A protein surface made largely of β-strands poses a mixed problem for a binder. Exposed backbone groups need hydrogen-bond partners, nonpolar side chains need cover of the right shape, and the charged groups among them must either stay in water or find a counter-charge. The target here, a phage transcriptional repressor from Streptococcus, presents such a surface to an 87-residue minibinder built from helices and a short C-terminal strand. All structures and binding effects described here are predicted by computation, and none has been measured in a laboratory.

The target sequence is: MQVETIELPVDYDADFVIPVYGDSMEPDYHSGDYVFVKLSVELVDGDIGVFEYYGDAYIKQLLINNEGAFLHSLNDKYSDIQIDRDSDFRIIGEVMGSYREN

The starting binder is: SEIEEKLEEMAEELEKLGLTKGEILRFKVLGQMYLKSPKLIEKYEEFLEKIKEAKEKGELDDLYEEAYEEVKDYEGSNELVVFNPQN

This is the structural model for those sequences.
Amino acid sequence: MQVETIELPVDYDADFVIPVYGDSMEPDYHSGDYVFVKLSVELVDGDIGVFEYYGDAYIKQLLINNEGAFLHSLNDKYSDIQIDRDSDFRIIGEVMGSYREN
Amino acid sequence: SEIEEKLEEMAEELEKLGLTKGEILRFKVLGQMYLKSPKLIEKYEEFLEKIKEAKEKGELDDLYEEAYEEVKDYEGSNELVVFNPQN
């Protein structure tokens, strides 16, 4: 059900919008920003995405390397979260851009 | 509006069936994308009919991928729905 909509001022290839809460993705994203998200199940190393992890949604950077897959916070105050085959984890979509309403 | 009411009712049923917040979010987004084009209404009804069985069979991701392929290329408005995942 629609609660609220945002009209895009630019040609983003996106499917929906979510708000940013907290400071874990600073300095790139601040609490109160909106991110534009494209539904996708395939992300690559370095992509910013929206993920479900143990029932909650997070905006993180996906890192994939020889040690595994990780949800990385751009804010250095936060530790990485390692994802393995047994994790309750789902890729929701890719962040295509952000917007701050004034 | 009648179709938007059906989406919310189905989302409530899916929550009771144990779908996760992310699974319900994807359901709602896909549903709104179907609603952007009258040409997709029959496929939307098929989507609704299949979703409970797909969850029970562990095939929900496959269903969602098929649904997305049906809706992703249709021209829509620049208006995007804001979803609050409650974090």

Each trial makes one swap in the binder and compares the result with the reference, the best design so far. The starting binder is the first reference.

The first trial changes Glu79 to Arg and comes out behind in the prediction. Glu79, in the loop leading into the binder's strand, hydrogen-bonds to target Thr5 and lies against Thr5 and Glu7. With arginine, the binder cannot be placed on the target with confidence. A positive charge near target Glu7 might look attractive, but it apparently does not make up for the glutamate's fit.

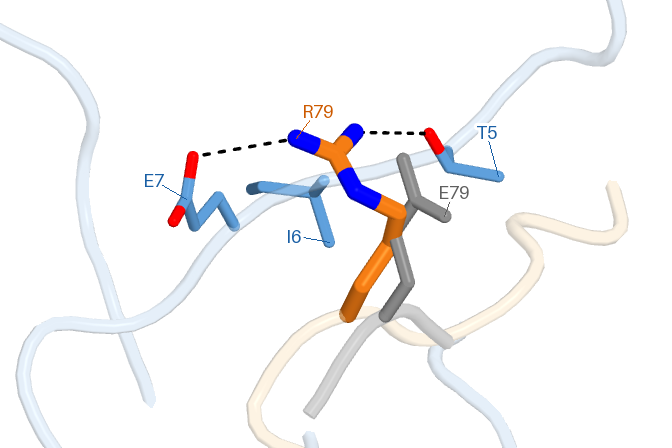
Glu79 to Arg beside target Thr5, Ile6 and Glu7, with the old side chain in gray, the new one in orange and target residues in blue. Here and below, any dashes link polar atoms that lie close in one sampled model; the text goes by what most predictions agree on, which may be fewer bonds.

Gln32 to Lys, in helix 2, is also expected to hurt. The glutamine has no steady partner on the target, and the lysine variant gives no reliable model of the complex, so the contacts do not explain the loss.

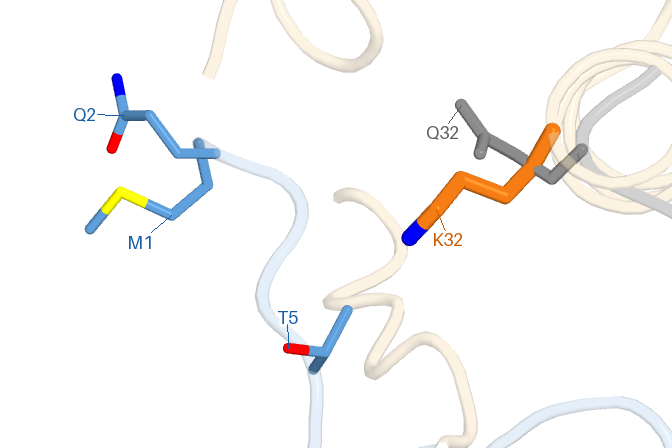
Gln32 to Lys, shown with target Met1, Gln2 and Thr5.

Swapping Phe83 to Met scores below the reference. From the binder's strand, Phe83 pairs its backbone with target Val17 and rests against target Phe16. Methionine could make the same backbone bond, yet the binding arrangement becomes uncertain. This suggests that a flexible chain is a poor substitute for the flat, rigid ring.

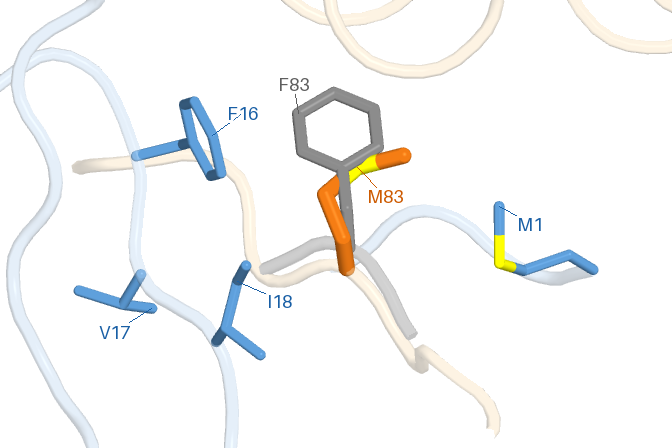
Phe83 to Met among target Met1, Phe16, Val17 and Ile18.

Leu80 to Ile, in the same strand, is expected to reduce affinity. Leu80 bonds through its backbone to target Ile6 and nestles among target Leu8, Ala14, Asp15, Phe16 and Val17, whereas the variant has no dependable placement. The two side chains are isomers, so shape is the likely cause: isoleucine branches next to the backbone and may fill this recess less well.

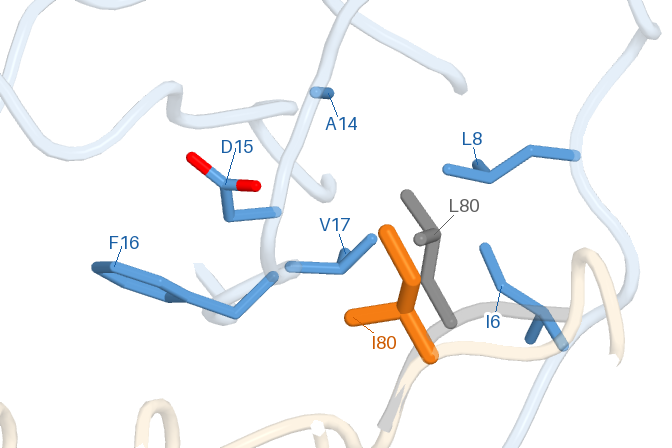
Leu80 to Ile with target Ile6, Leu8, Ala14, Asp15, Phe16 and Val17.

Changing Ala67 to Ser, in helix 4, comes out ahead in the prediction. Neither residue makes steady contact with the target, but the interface shifts elsewhere. Binder Arg26 gains a salt bridge to target Glu52, binder Gln32 a hydrogen bond to the backbone of target Asp15, and binder Tyr68 a contact with target Ser40. Meanwhile binder Thr20, Lys21 and Leu25 let go of target Glu52, Asp56 and Phe16, respectively. The benefit is presumably indirect, perhaps a change in how the helices settle. Ser67 is carried forward in the new reference.

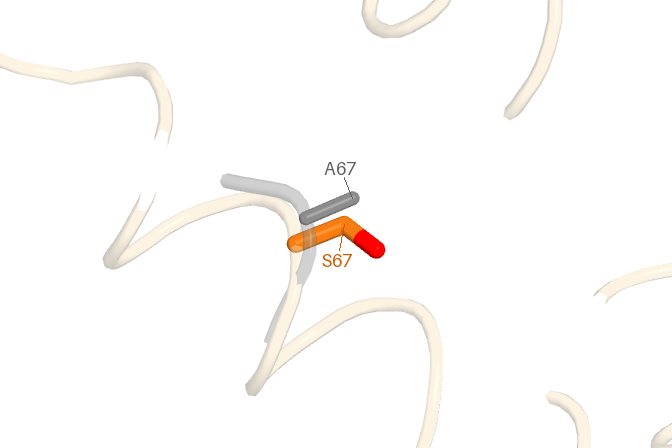
Ala67 to Ser, with the old binder laid onto the new pose and no target residue near enough to draw.

Asn84 to Ile, at the end of the strand, leaves the prediction about level. Asparagine touches and hydrogen-bonds to target Tyr21. Isoleucine instead lies against target Glu4 and Pro19 and pairs its backbone with target Gln2, while binder Pro85 also reaches Pro19. The exchange appears to be an even one, and the reference stands.

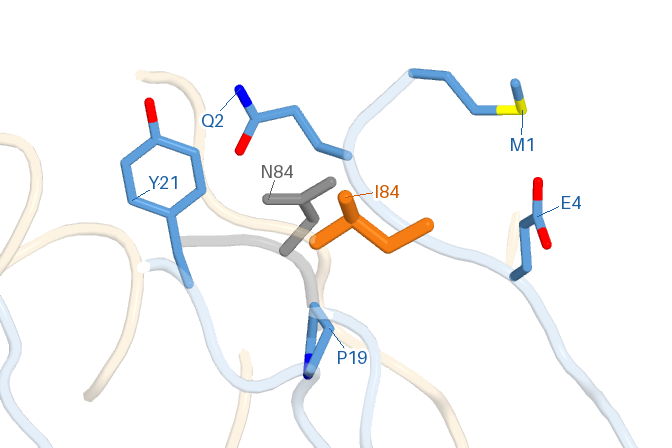
Asn84 to Ile near target Met1, Gln2, Glu4, Pro19 and Tyr21.

Asn84 to Gln likewise scores about the same as the reference. The longer amide hydrogen-bonds to target Glu4 in place of Tyr21, and binder Pro85 settles against target Pro19 and Tyr21. The bond to Tyr21 thus seems replaceable, though nothing is gained by replacing it, and Asn84 stays.

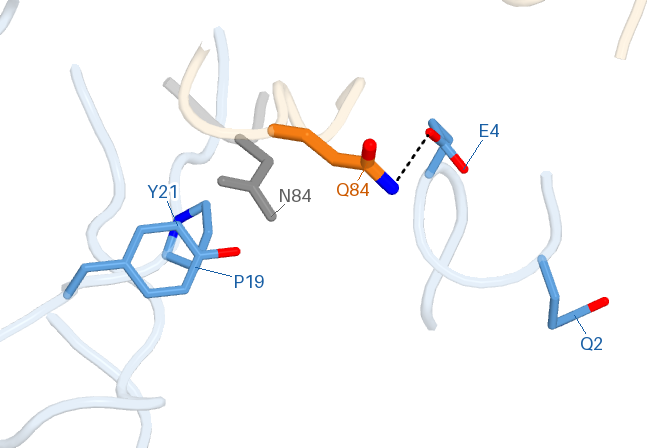
Asn84 to Gln near target Gln2, Glu4, Pro19 and Tyr21.

The next trial, Gln32 to Leu, is expected to enhance affinity. In the current reference, Gln32 hydrogen-bonds to the backbone of target Asp15. Leucine only grazes Asp15 and its neighbor Phe16, but binder Lys36 takes over that bond and binder Leu25 meets target Ile92. The strand gives up some contacts, including the backbone bond from binder Leu80 to target Ile6. Since lysine fares badly here in the starting design, an uncharged, helix-favoring residue may suit the rim of this nonpolar patch better. Leu32 joins the reference.

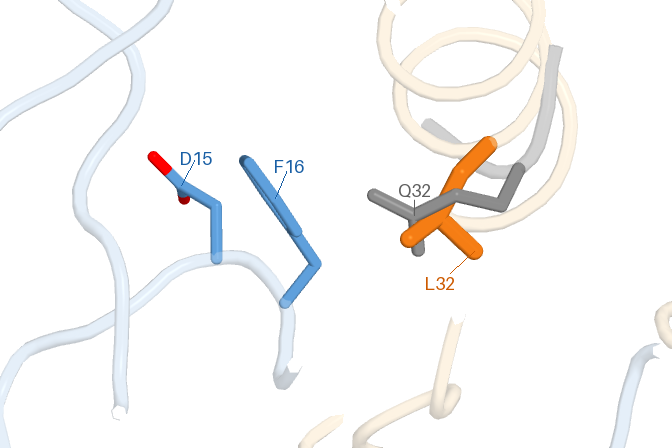
Gln32 to Leu beside target Asp15 and Phe16.

Glu65 to Tyr, in helix 4, scores above the reference. The glutamate has no steady target contact at this stage, whereas tyrosine leans on target Val41. Binder Tyr64 also reaches Val41 and hydrogen-bonds to the backbone of target Ile91, and binder Met33 meets target Leu39. An aromatic ring probably covers the valine better than a carboxylate can, helping to seat the helix. The swap is kept.

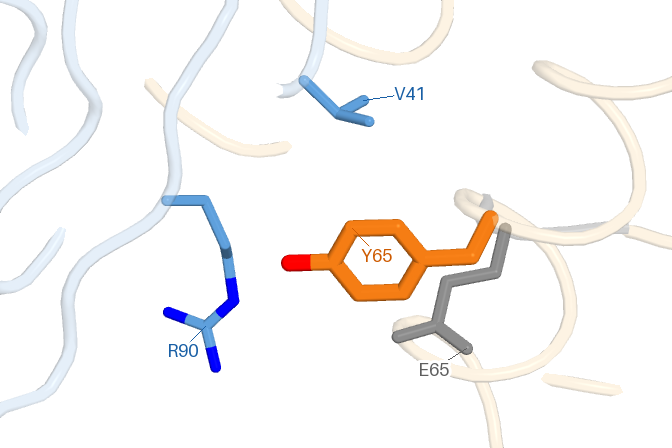
Glu65 to Tyr with target Val41 and Arg90.

Asp62 to Glu makes no appreciable difference to the prediction. This helix 4 position holds no lasting contact with the target in either form, and its charge is unchanged. The reference retains aspartate.

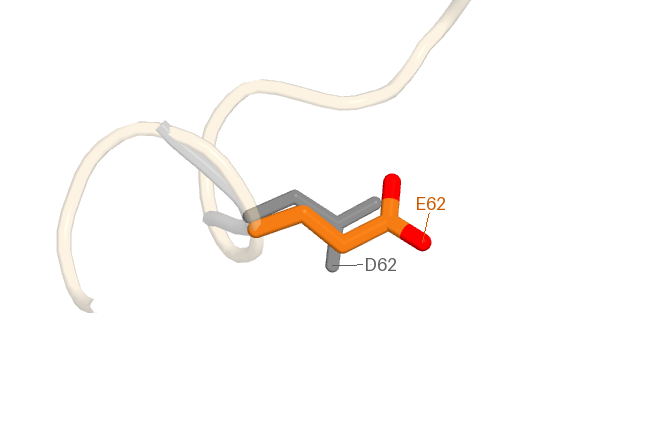
Asp62 to Glu, with no target residue close enough to be shown.

Next door, Asp61 to Trp comes out far behind. Asp61 forms a salt bridge with target Arg90, and with tryptophan no trustworthy arrangement of the complex emerges. The aspartate may matter all the more because binder Arg26 puts another positive charge near Arg90. The trial cannot, however, separate the loss of charge from the arrival of a bulky ring.

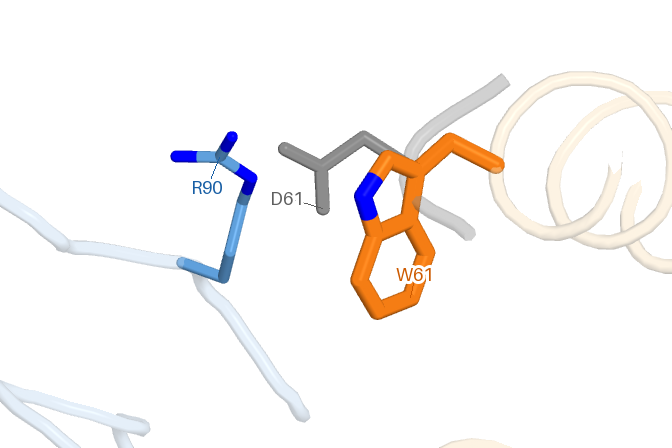
Asp61 to Trp beside target Arg90.

Val29 to Phe, in helix 2, is expected to hurt. Valine sits against target Phe16 and Leu39. Phenylalanine keeps Phe16 and reaches target Ile18 and Ile92, but leaves Leu39. Binder Leu25, Met33 and Tyr64 also lose their packing against target Ile92, Leu39 and Val41, respectively. The larger ring seems to win its contacts at its neighbors' expense, and Val29 remains.

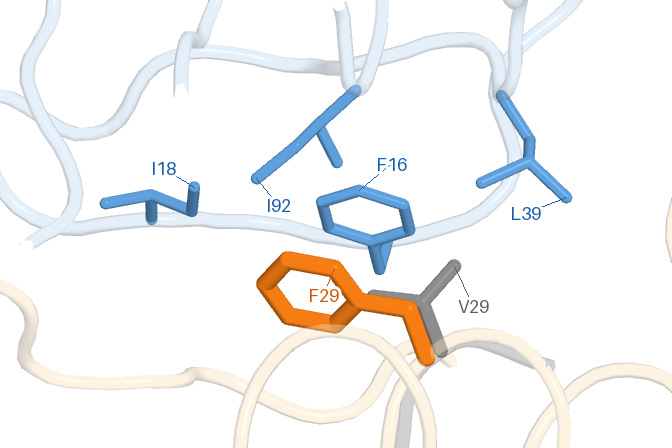
Val29 to Phe among target Phe16, Ile18, Leu39 and Ile92.

Lys28 to Met, in the same helix, comes out far ahead in the prediction. Lysine lies against target Met1 and hydrogen-bonds to its backbone. Methionine forgoes that bond but keeps the packing, and binder Ala11 and Ile24 now close around Met1 as well. The backbone bond between binder Leu80 and target Ile6 returns. A plausible reading is that removing the charge lets a nonpolar pocket form around the target's first residue, steadying the strand that follows it. This design becomes the reference.

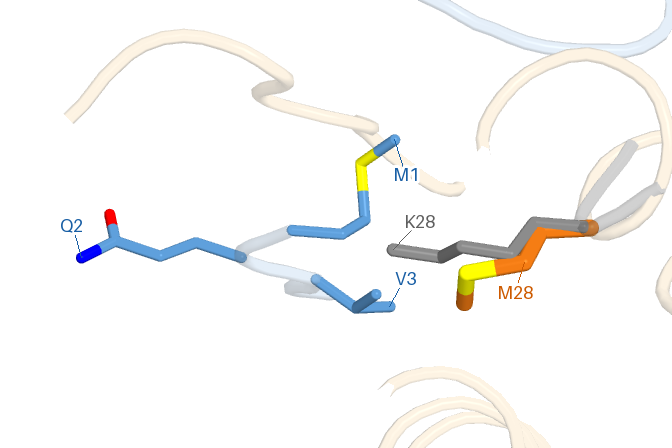
Lys28 to Met with target Met1, Gln2 and Val3.

Phe83 to Tyr scores below the new reference. By now Phe83 touches target Met1, Val3 and Phe16. Tyrosine keeps Met1 and the backbone bond to target Val17 but loses Val3 and Phe16, and binder Leu25 parts from Met1. New contacts from helix 1 to target Val3 and Thr5 do not compensate. The hydroxyl is probably hard to accommodate in this nonpolar cluster, which, judging also from the methionine trial, prefers a plain aromatic ring.

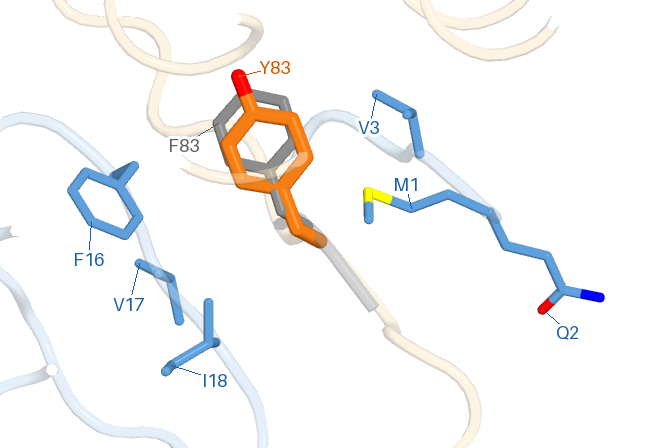
Phe83 to Tyr amid target Met1, Gln2, Val3, Phe16, Val17 and Ile18.

The charge reversal Glu23 to Lys, early in helix 2, finishes about even with the reference. Glu23 bonds through its backbone to target Glu52, with the two negative side chains close together. Lysine lies against Glu52 and forms a salt bridge, but contacts with target Thr5, Val41 and Ile92 are lost elsewhere. Those losses may cancel the better charge match, and the swap is not adopted.

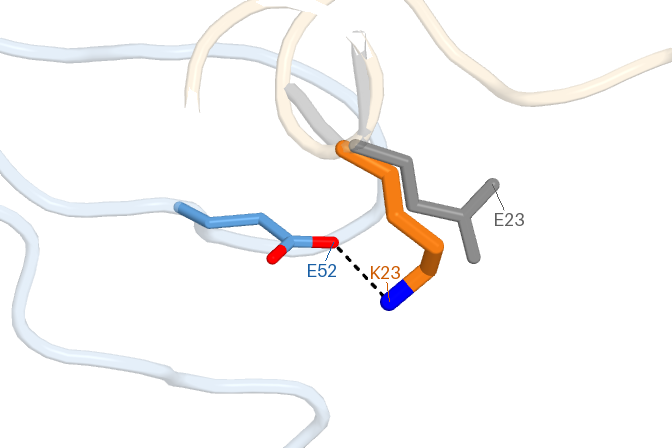
Glu23 to Lys beside target Glu52.

With Pro85 to Asp, predicted binding is essentially unchanged. Either residue, in the loop beyond the strand, touches target Met1, although binder Met28 loses its own contact with Met1 in the variant. Proline's rigidity appears dispensable here, but the reference is left as it is.

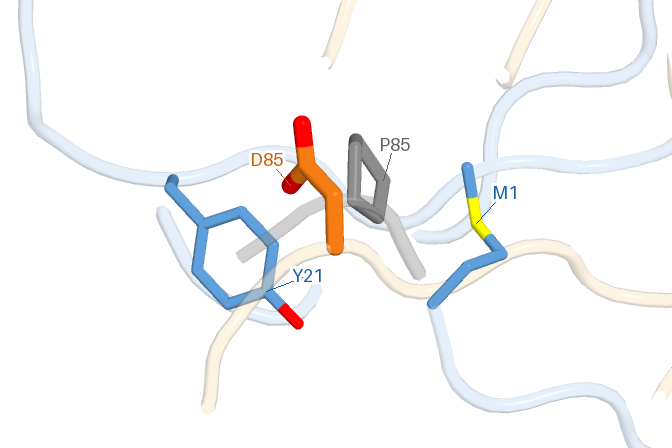
Pro85 to Asp with target Met1 and Tyr21.

Asn84 to Ile, tried on the present reference, is again neutral in the prediction. Asparagine now already pairs its backbone with target Gln2 and touches Gln2 and Pro19. Isoleucine preserves the hold on Gln2 and trades Pro19 for target Glu4. Helix 1 gains contacts with target Thr5, while binder Tyr64 slips off target Val41. Side-chain identity seems to count for little among the residues tried here, and asparagine is retained.

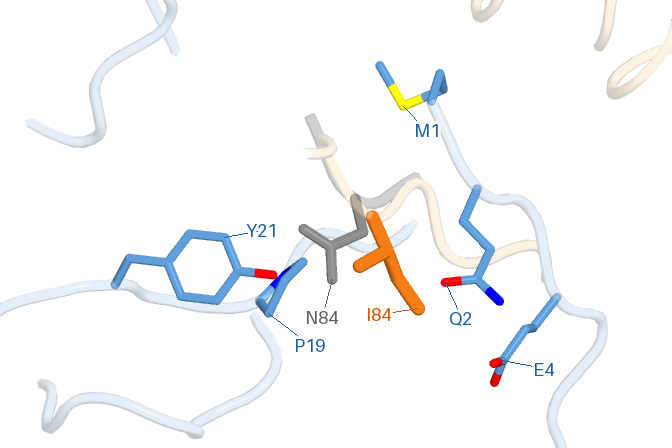
Asn84 to Ile, shown with target Met1, Gln2, Glu4, Pro19 and Tyr21.

Tyr68 to Glu, in helix 4, is expected to reduce affinity. Tyrosine spans target Leu39, Ser40 and Val41, while glutamate reaches only Leu39 and Val41. Binder Ala11, Arg26 and Val29 also lose their packing against target Met1, Glu52 and Leu39, respectively. As at position 65, a carboxylate appears to be poorer cover for this stretch than a ring, and the swap is dropped.

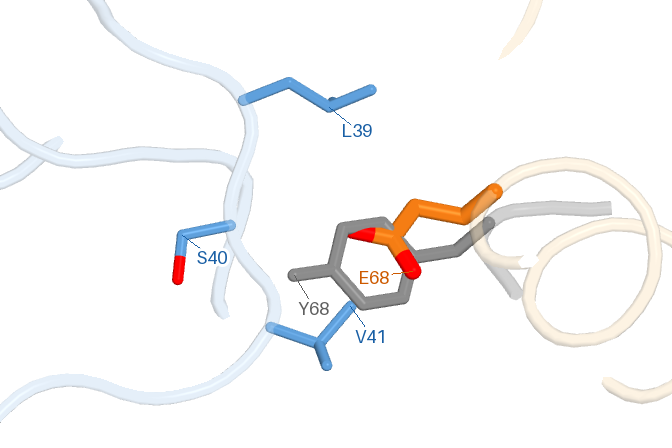
Tyr68 to Glu against target Leu39, Ser40 and Val41.

The best design overall combines Ala67 to Ser, Gln32 to Leu, Glu65 to Tyr and Lys28 to Met. It scores far above the starting binder, and its interface is predicted with confidence.

Its sequence is: SEIEEKLEEMAEELEKLGLTKGEILRFMVLGLMYLKSPKLIEKYEEFLEKIKEAKEKGELDDLYYESYEEVKDYEGSNELVVFNPQN

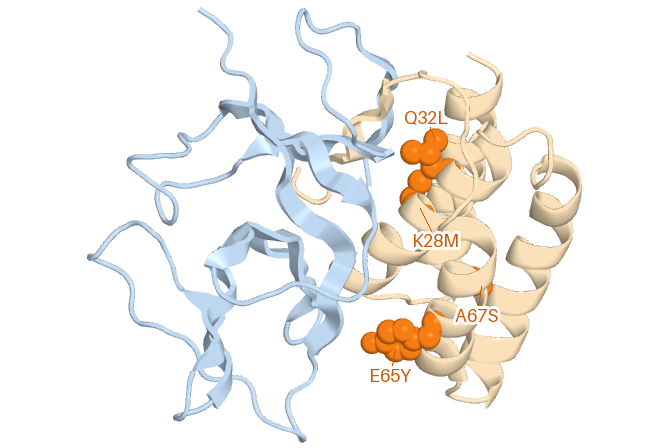
The whole final complex, with the target in pale blue, the binder in pale orange and the side chains that differ from the start as orange spheres.

For this target, the predictions favor a binder strand, here positions 80 to 84, that pairs its backbone with target Gln2, Glu4 and Ile6 on one side and Val17 on the other. Shape matters along it, with leucine preferred at binder position 80 and phenylalanine at 83. They also favor nonpolar cover from the helices: Met28 and its neighbors around target Met1, a compact Val29 against target Phe16 and Leu39, Leu32 at the rim, and tyrosines at 65 and 68 over the target segment from Leu39 to Val41. Among polar residues, they favor keeping binder Asp61 opposite target Arg90, and serine at binder position 67, which seems to act indirectly.

The predictions count against lysine at binder positions 28 and 32, glutamate at 65 and 68, arginine in place of Glu79, and large rings at 29 or 61. Binder positions 23, 62, 84 and 85 tolerate the swaps tried without benefiting from them. A new salt bridge or a larger side chain is not enough by itself to raise predicted affinity, and each has to be weighed against the contacts it displaces.